The target was an ACT domain-containing protein from Pseudomonadaceae, with this sequence: MLSLPTAPASRADHWHPRTAQLQACDMQFAIVAEAEADILGRLLAFFAQLQLVPHWLEVNRLGDDLLVQLRQPGLTPHRAEVIAQKMRSLVSVSSVELAHSPVP

The binder was a nanobody, which started as: EVQLVESGGGLVQPGGSLRLSCAASGFTFSDDSMSWVRQAPGKGLEWVATILARNGRTDYVDSVKGRFTISRDNAKKSLYLQMNSLRAEDTAVYYCAKGIFFHGGEPYRGQGTLVTVSS

Folding the sequences together gives this model.
Amino acid sequence: MLSLPTAPASRADHWHPRTAQLQACDMQFAIVAEAEADILGRLLAFFAQLQLVPHWLEVNRLGDDLLVQLRQPGLTPHRAEVIAQKMRSLVSVSSVELAHSPVP
Amino acid sequence: EVQLVESGGGLVQPGGSLRLSCAASGFTFSDDSMSWVRQAPGKGLEWVATILARNGRTDYVDSVKGRFTISRDNAKKSLYLQMNSLRAEDTAVYYCAKGIFFHGGEPYRGQGTLVTVSS
């Protein structure tokens, strides 16, 4: 167990560059949608179908809109974008923004 | 590429007014909700106001309701914050941010414009 990798006994991402990009990111979703009865469940189903549970979820209602913010670990940025595109295809969703956390 | 450039900050007496502007480029401005956030010296980011793209609805943090007005001009790709009845507690660097505010994250924002409210 030697190798230049070096047993990352002290740090999980010792050789970080590409492995960190492919591993967990703490992805943040900010979604604006119409406040319809099923919309929150449909948004959350995208994560449930992947056996993922959002780490943090906030929902605020503003008139006829639902503002949904969530943080989901365990996604690469690419996978998060796939989910976001599926969300954007829903007629009730008007926008989805993604961010990394932490992001410079 | 996305750019947000804030302007309009300065020194003002308590009770005074300022209007902040934000010039946006590099994205379809009219499709995105926009926010103002601020950072007082030594403090974290605080959400101030949001305006939704779809219907123009607005929301504000309680401490500024009735004093601040967020607005946008999609033709000019500009976001505004009219600040009236300014108080010392409003002293902060104000940032224009794309989207609604992210708790615990870093919203995409410009370089900021300083507002100092001082006797």
């Amino acid at each position: 167990m030697l190798s230049l990798p070096t047993a990352p006994a002290s740090r999980a991402d010792h050789w970080h560059p590409r492995t960190a990009q492919l591993q967990a990111c703490d992805m943040q979703f900010a979604i604006v949608a119409e406040a319809e009865a099923d919309i929150l469940g449909r948004l959350l189903a995208f994560f449930a179908q992947l056996q993922l549970v959002p780490h943090w979820l906030e929902v605020n209602r503003l008139g006829d809109d639902l503002l949904v913010q969530l943080r989901q670990p365990g996604l690469t940025p690419h996978r998060a974008e796939v989910i976001a595109q599926k969300m954007r295809s829903l007629v009730s969703v008007s926008s989805v923004e993604l961010a990394h956390s932490p992001v410079p | 590429e996305v750019q947000l450039v804030e302007s309009g900050g300065g020194l003002v007496q308590p009770g005074g007014s300022l209007r902040l502007s934000c010039a946006a480029s590099g994205f379809t401005f009219s499709d995105d909700s926009m926010s103002w956030v601020r950072q007082a010296p030594g403090k974290g980011l605080e959400w101030v106001a949001t305006i939704l793209a779809r219907n123009g609805r607005t929301d504000y943090v309680d401490s500024v309701k009735g004093r601040f007005t967020i607005s946008r001009d999609n033709a000019k790709k500009s976001l505004y914050l009219q600040m009236n009845s300014l108080r010392a507690e409003d002293t902060a660097v104000y940032y224009c941010a794309k989207g609604i505010f992210f708790h615990g994250g870093e919203p995409y924002r410009g370089q900021g414009t300083l507002v100092t409210v001082s006797s």

The site lay across the target's strands and an adjoining loop. From the binder's CDR2, Leu52 rested on target Leu62 and Leu67, while Arg54, Asn55 and Arg57 met the target's acidic Asp64 and Asp65. From CDR3, Ile100 covered target Ala30 and Val32, Lys98 paired with target Glu97, and His103 reached target Trp56 and Glu58.

Numbering ran sequentially along each chain, with no antibody scheme. Every structure, and every gain, loss or lack of change, was a computational estimate rather than a measurement. Each mutant was compared with the parent sequence it came from, the best binder up to that point.

The first mutant changed Asp31 to Asn and Ile100 to Asp, for a predicted loss. Asp31, in CDR1, had only grazed target Ser95, whereas Ile100 had lain against target Ala30, Val32 and Leu67. No reliable pose emerged, so the new contacts were unknown, but a charge on that nonpolar patch was the likelier problem.

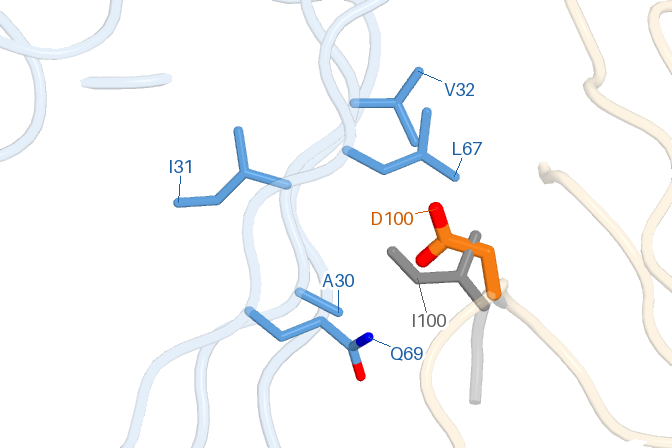
Ile100 to Asp, overlaid on the parent pose near target Ala30, Val32 and Leu67, with the old side chain gray, the new one orange and target residues blue. Only one of the repeated predictions is pictured each time, with dashes for its possible hydrogen bonds; only those that persist from model to model count as bonds in the text.

With Leu52 to Phe, the modelled interaction got weaker. The leucine had fitted against target Leu62, Asp65 and Leu67. Phenylalanine is also hydrophobic, so although the mutant could not be placed with confidence, the result suggested that size and shape mattered here.

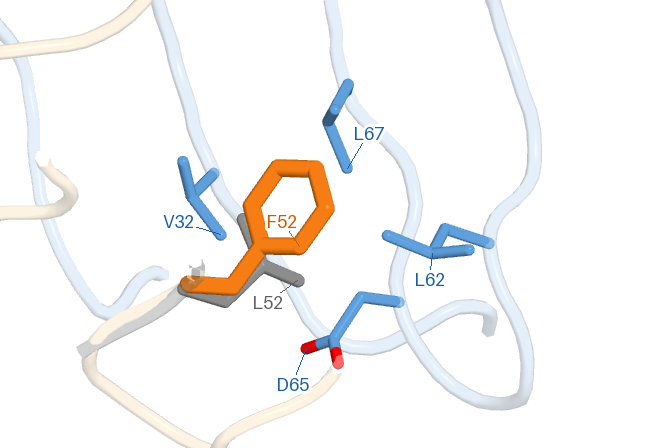
Leu52 to Phe, overlaid on the parent pose beside target Leu62, Asp65 and Leu67.

Arg57 to Lys came with Gly104 to Trp, and the modelled interface deteriorated. Arg57 had leaned on target Leu62 and Gly63 and formed a salt bridge with target Asp64, while Gly104 had skimmed target Gln28. The new pose was uncertain. Lysine's smaller charged group or tryptophan's bulk could each have been responsible.

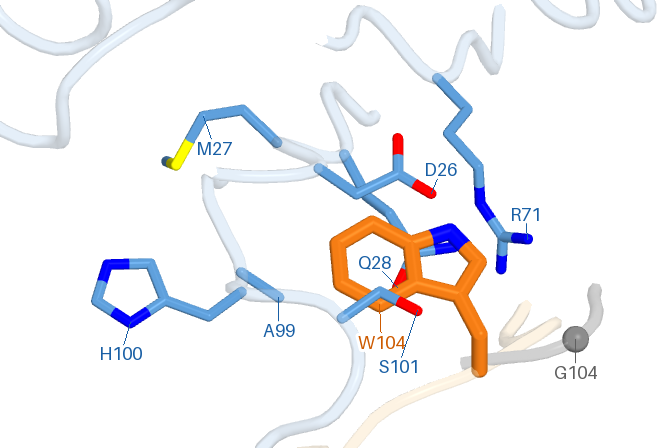
Gly104 to Trp, overlaid on the parent pose near target Gln28, Arg71 and Ala99.

Changing Leu52 to Tyr, Asn55 to His and Lys98 to Asn gave a predicted loss. This put at risk the leucine's packing, Asn55's hydrogen bond to target Asp65 and Lys98's salt bridge to target Glu97. No dependable structure showed which had suffered.

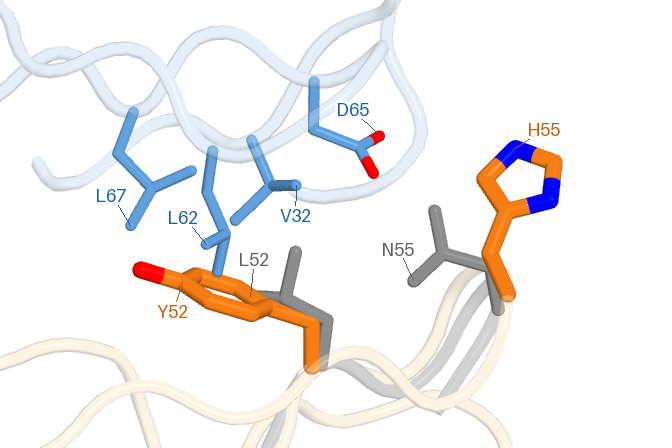
Leu52 to Tyr and Asn55 to His, overlaid on the parent pose by target Leu62 and Asp65.

Arg57 to Gly, together with Gly105 to Ala, weakened the modelled interaction. Glycine left position 57 no side chain to reach target Leu62 or Asp64, a plausible cost. Gly105 had only brushed target Gln28, but the mutant's placement was unresolved and neither mutation could be excused.

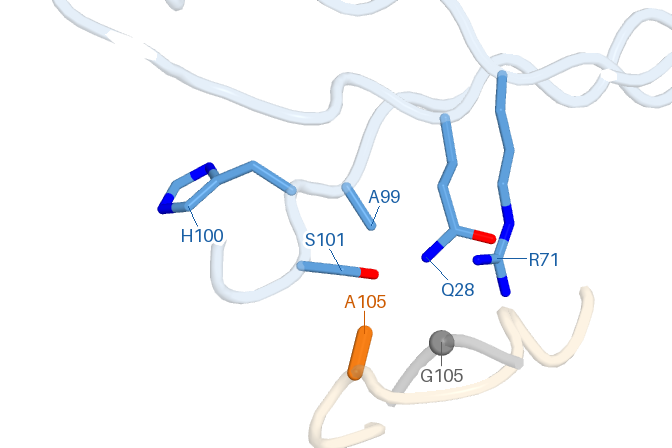
Gly105 to Ala, with target Gln28, Arg71 and Ala99.

The next mutant combined Arg54 to Asn, Gly104 to Trp and Glu106 to Trp, and its modelled interface deteriorated. Arg54 had touched target Glu34 and paired with target Asp65, while the other two had scarcely reached target Gln28. Two large rings may have disturbed CDR3, though there was no trustworthy pose to check.

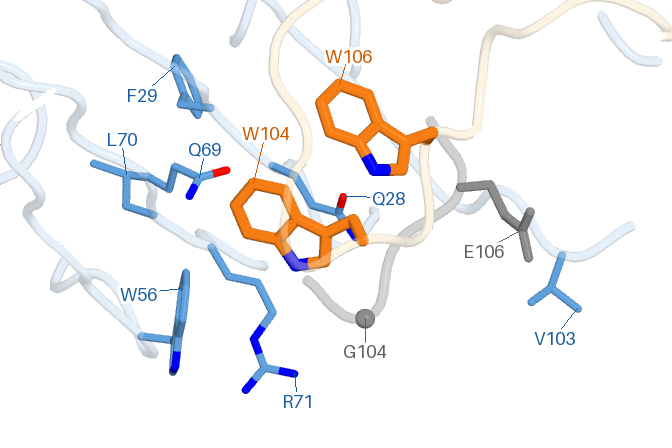
Gly104 to Trp and Glu106 to Trp, with target Gln28, Trp56 and Arg71.

Gly105 to Ala by itself brought a predicted loss. The glycine's faint contact with target Gln28 did not explain this, and the mutant had no clear pose. Glycine allows backbone angles that alanine resists, so loop shape may have been involved.

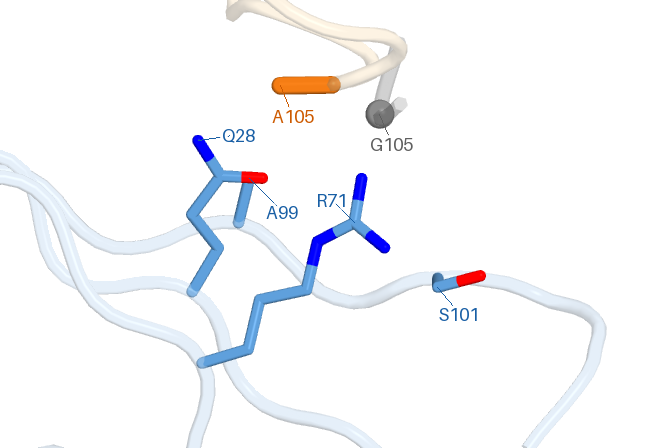
Gly105 to Ala, beside target Gln28, Ala99 and Ser101.

After Arg54 to Tyr, Arg57 to Gln and Gly104 to Tyr, the modelled interaction was weaker. The charges that had paired with target Asp65 and Asp64 were gone, and a ring replaced the glycine near target Gln28. With the geometry unsettled, any of these could have contributed.

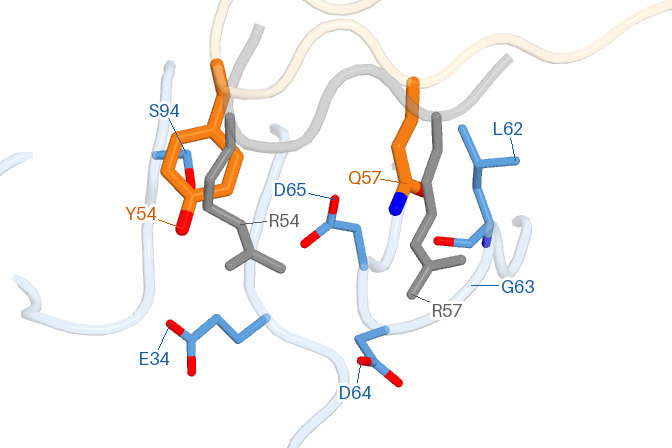
Arg54 to Tyr and Arg57 to Gln, with target Glu34, Asp64 and Asp65.

Arg54 to Thr and His103 to Phe produced a predicted loss. His103 had lain against target Trp56 and hydrogen-bonded to target Glu58. Phenylalanine kept a ring but lacked the nitrogens for that bond, and threonine could not form a salt bridge with target Asp65. Both were possible causes, with no firm pose to separate them.

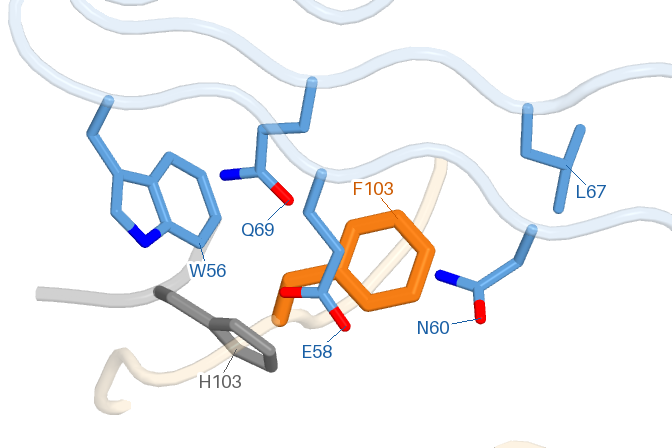
His103 to Phe, with target Trp56, Glu58 and Gln69.

With Ser33 to Ala, Asn55 to Leu and Arg57 to Leu, the modelled interface deteriorated. Ser33, in CDR1, had hardly met target Val32. The mutant could not be positioned reliably, but the leucines probably made poor substitutes for the polar partners of target Asp64 and Asp65.

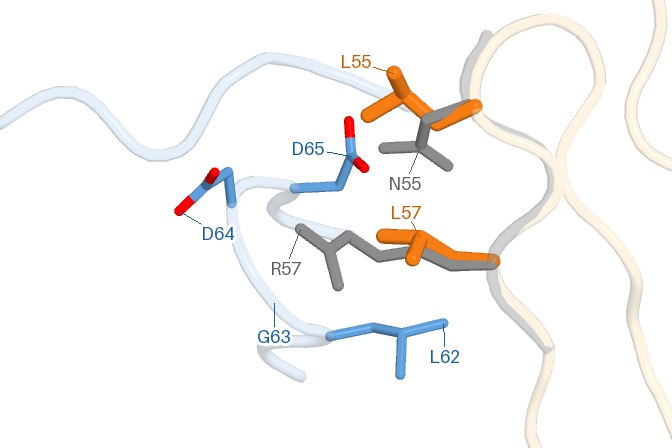
Asn55 to Leu and Arg57 to Leu, overlaid on the parent pose near target Asp64 and Asp65.

Leu52 to Thr, Phe101 to Pro and Phe102 to Tyr left the modelled interaction weaker. Both phenylalanines had only grazed target Gln69, and the new contacts were indeterminate. Threonine may have offered too little nonpolar surface to target Leu62 and Leu67, or proline may have bent CDR3.

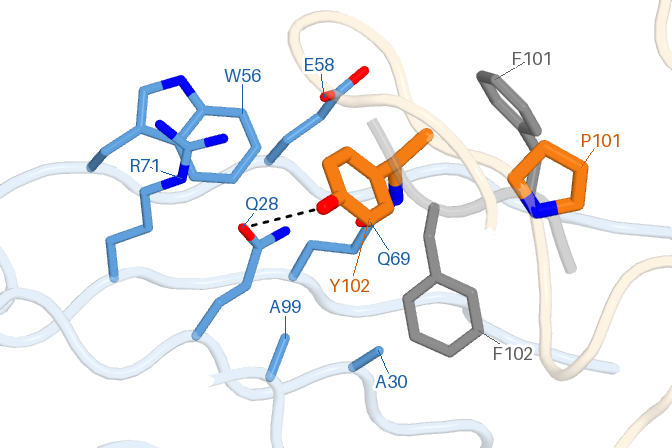
Phe101 to Pro and Phe102 to Tyr, with target Gln28, Trp56 and Gln69.

Ser33 to Asn and Phe101 to Trp produced a predicted gain, and this mutant became the parent sequence. Where serine had just reached target Val32, the longer asparagine hydrogen-bonded to target Ser95. Trp101 stayed as marginal to target Gln69 as phenylalanine had been. The new bond offered an explanation, but neither mutation was tested alone.

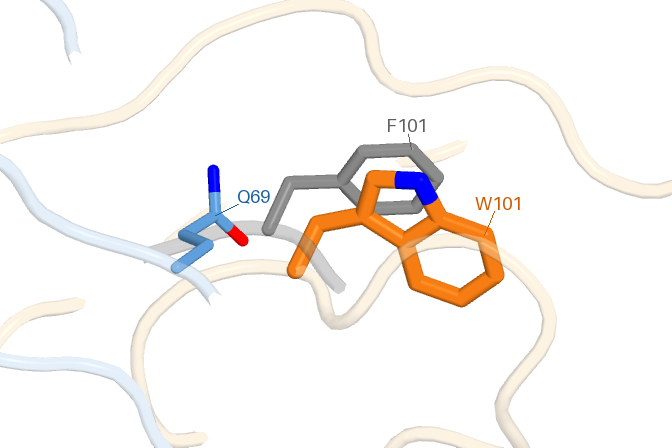
Phe101 to Trp, beside target Gln69.

On that parent, Arg54 to Thr, Asn55 to Tyr and Gly99 to Tyr gave a large predicted loss. Arg54 and Asn55 had both bonded to target Asp65, and Gly99 had lightly touched target Glu97. No credible pose remained, perhaps because the aspartate lost its partners or the base of CDR3 became crowded.

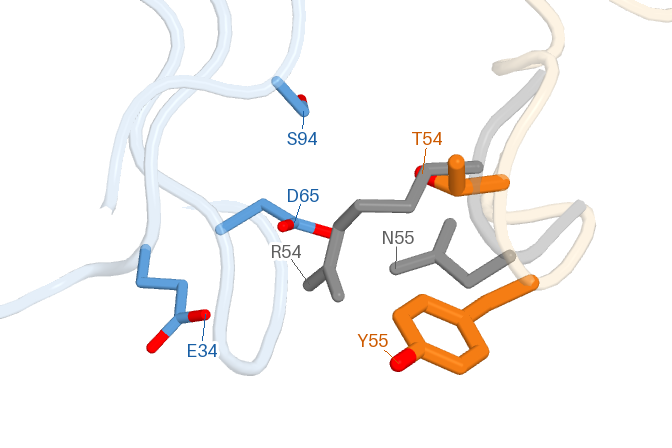
Arg54 to Thr and Asn55 to Tyr, overlaid on the parent pose by target Glu34, Asp65 and Ser94.

Thr58 to Trp, Trp101 to Gln and Gly105 to Ser weakened the modelled interaction. The old residues had made only glancing contact with target Leu62, Gln69 and Gln28, respectively, and the new arrangement was uncertain. The contacts did not account for this result.

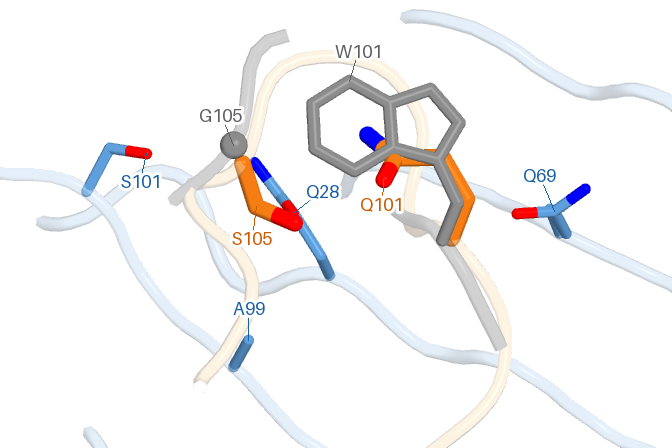
Trp101 to Gln and Gly105 to Ser, overlaid on the parent pose near target Gln28 and Gln69.

With Leu52 to Pro, Arg54 to Lys and Asp59 to Gly, the modelled interface deteriorated sharply. Leu52 had nestled among target Val32, Leu62, Asp65 and Leu67, and Asp59 had also met target Leu62. Lysine kept the charge that had faced target Asp65. Proline and glycine may have distorted CDR2 as well as removing packing, though the mutant's pose was unresolved.

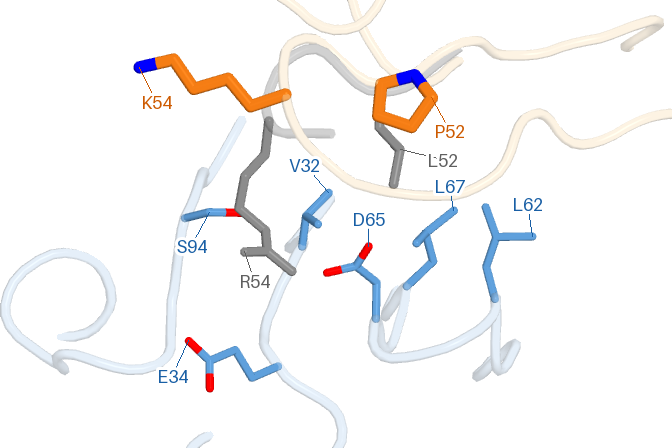
Leu52 to Pro and Arg54 to Lys, overlaid on the parent pose beside target Val32, Leu62 and Asp65.

With Arg54 to Trp, Ile100 to Leu and Gly105 to Ala, the modelled interface improved, and all three were carried forward. Trp54 exchanged the salt bridge for hydrogen bonds to target Asp65 and Ser94, and lay against both and target Glu34. Leu100 kept contact with target Ala30 and traded target Val32 and Leu67 for packing and a backbone hydrogen bond with target Glu97. Ala105 merely skirted target Gln28 and Ala99.

Elsewhere, binder Trp101 gained a backbone hydrogen bond to target Gln69, and binder Arg57 lost contact with target Gly63. CDR3 seemed to have settled differently, but no single mutation could take the credit. Ala105 alone had been a predicted loss in the starting sequence, so it may simply have been tolerated here.

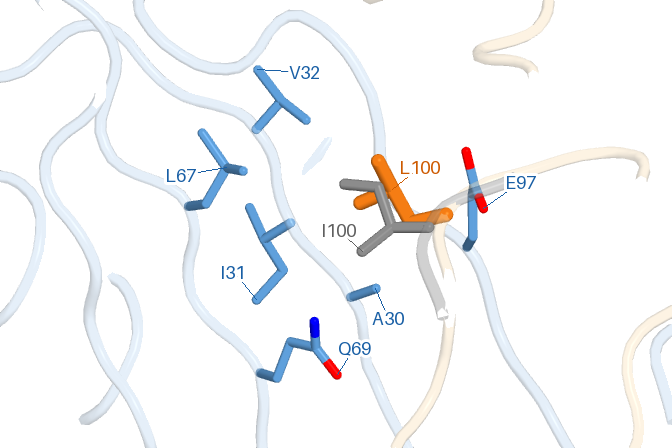
Ile100 to Leu, with target Ala30, Val32 and Glu97.

Asn33 to Thr, Lys98 to Leu and Ala105 to Ser made the modelled interaction much weaker. In this parent, Asn33 had hydrogen-bonded to target Ser95 and Glu97, while Lys98 only brushed target Leu2 and Ala105 was peripheral. Losing the asparagine's bonds seemed the likeliest cause, though no reliable structure confirmed it.

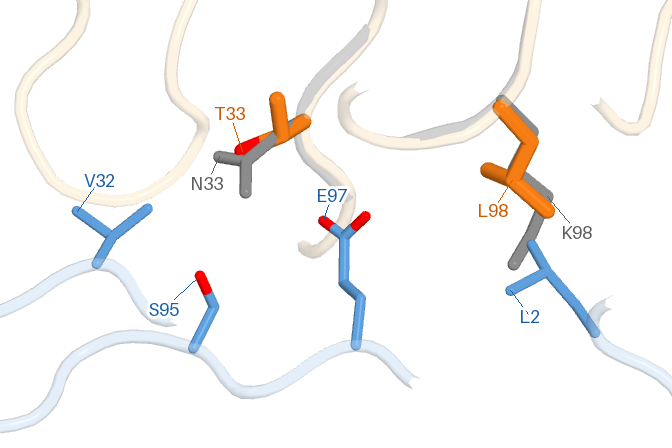
Asn33 to Thr and Lys98 to Leu, overlaid on the parent pose near target Leu2, Ser95 and Glu97.

Phe102 to Ile by itself brought a predicted gain and entered the parent sequence. The ring had spread over target Gln28 to Ala30 and Glu97 to Ala99, whereas isoleucine touched just target Gln28, Ala30 and Ala99. Meanwhile, binder His103 gained a backbone hydrogen bond to target Gln69. The smaller side chain may have let the neighboring backbone sit closer.

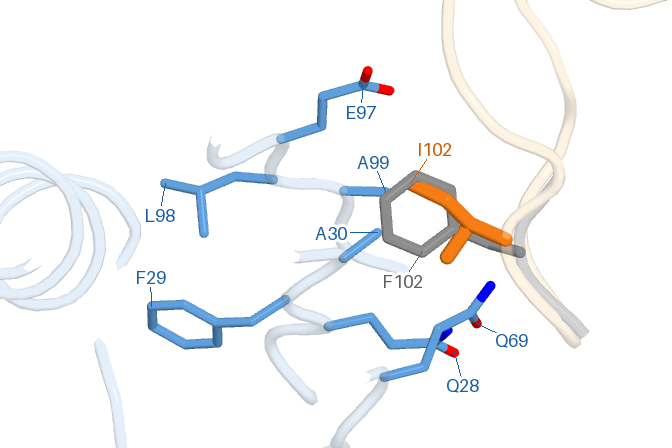
Phe102 to Ile, with target Gln28, Ala30 and Ala99.

Thr58 to Phe and Leu100 to His resulted in a large predicted loss. Thr58 had scarcely met target Leu62, but Leu100 had by now packed against target Ala30, Val32 and Glu97, with a backbone hydrogen bond to the last. The mutant lacked a dependable pose. As with aspartate earlier, a polar side chain probably suited position 100 poorly.

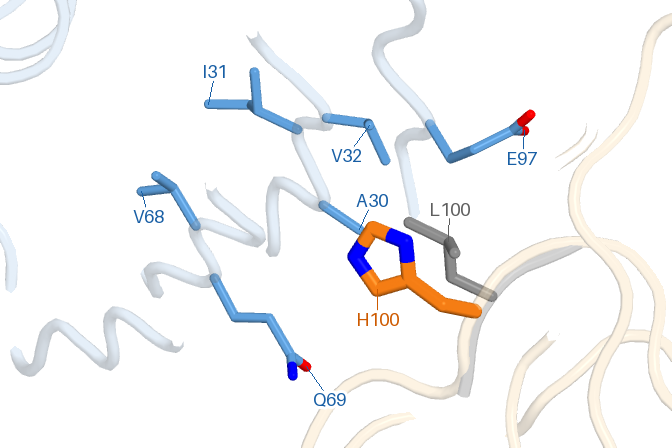
Leu100 to His, with target Ala30, Val32 and Glu97.

The best design overall carried Ser33 to Asn, Arg54 to Trp, Ile100 to Leu, Phe101 to Trp, Phe102 to Ile and Gly105 to Ala. It showed a large predicted gain over the start, with a confidently modelled interface.

Its sequence was: EVQLVESGGGLVQPGGSLRLSCAASGFTFSDDNMSWVRQAPGKGLEWVATILAWNGRTDYVDSVKGRFTISRDNAKKSLYLQMNSLRAEDTAVYYCAKGLWIHGAEPYRGQGTLVTVSS

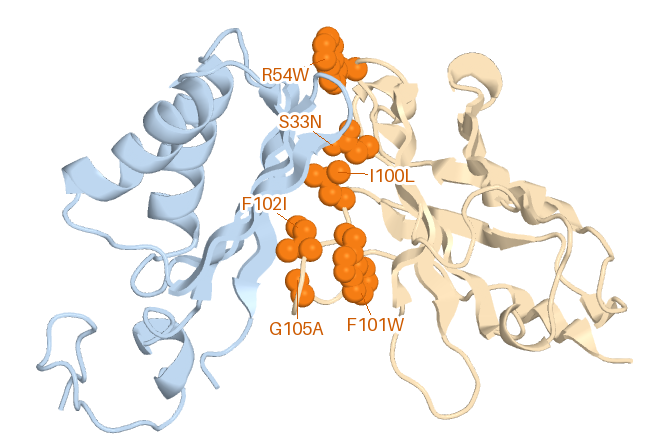
The whole final complex, with the target pale blue, the binder pale orange and side chains that differ from the start as orange spheres.

Against this target, the predictions favored a CDR3 that combined aliphatic packing with backbone hydrogen bonds. Binder Leu100 and Ile102 covered the patch around target Ala30, Val32 and Ala99, while Leu100, Trp101 and His103 made backbone bonds to the target's strands. His103 also supplied a polar ring for target Trp56 and Glu58.

In the other loops, the predictions favored an amide at binder position 33 for target Ser95 and Glu97, and a leucine at 52 against target Val32. Around target Asp65, they favored hydrogen-bond donors: the binder's aromatic Trp54, small Asn55 and positively charged Arg57, whose salt bridge had moved there from target Asp64. Binder Arg57 and Asp59 also rested on target Leu62.

The predictions disfavored phenylalanine at binder position 52. Less certainly, because the mutations came in groups, they also disfavored other replacements of that leucine, polar residues at 100, bulky rings at 104, and giving up Asn33, Asn55, Arg57 or His103.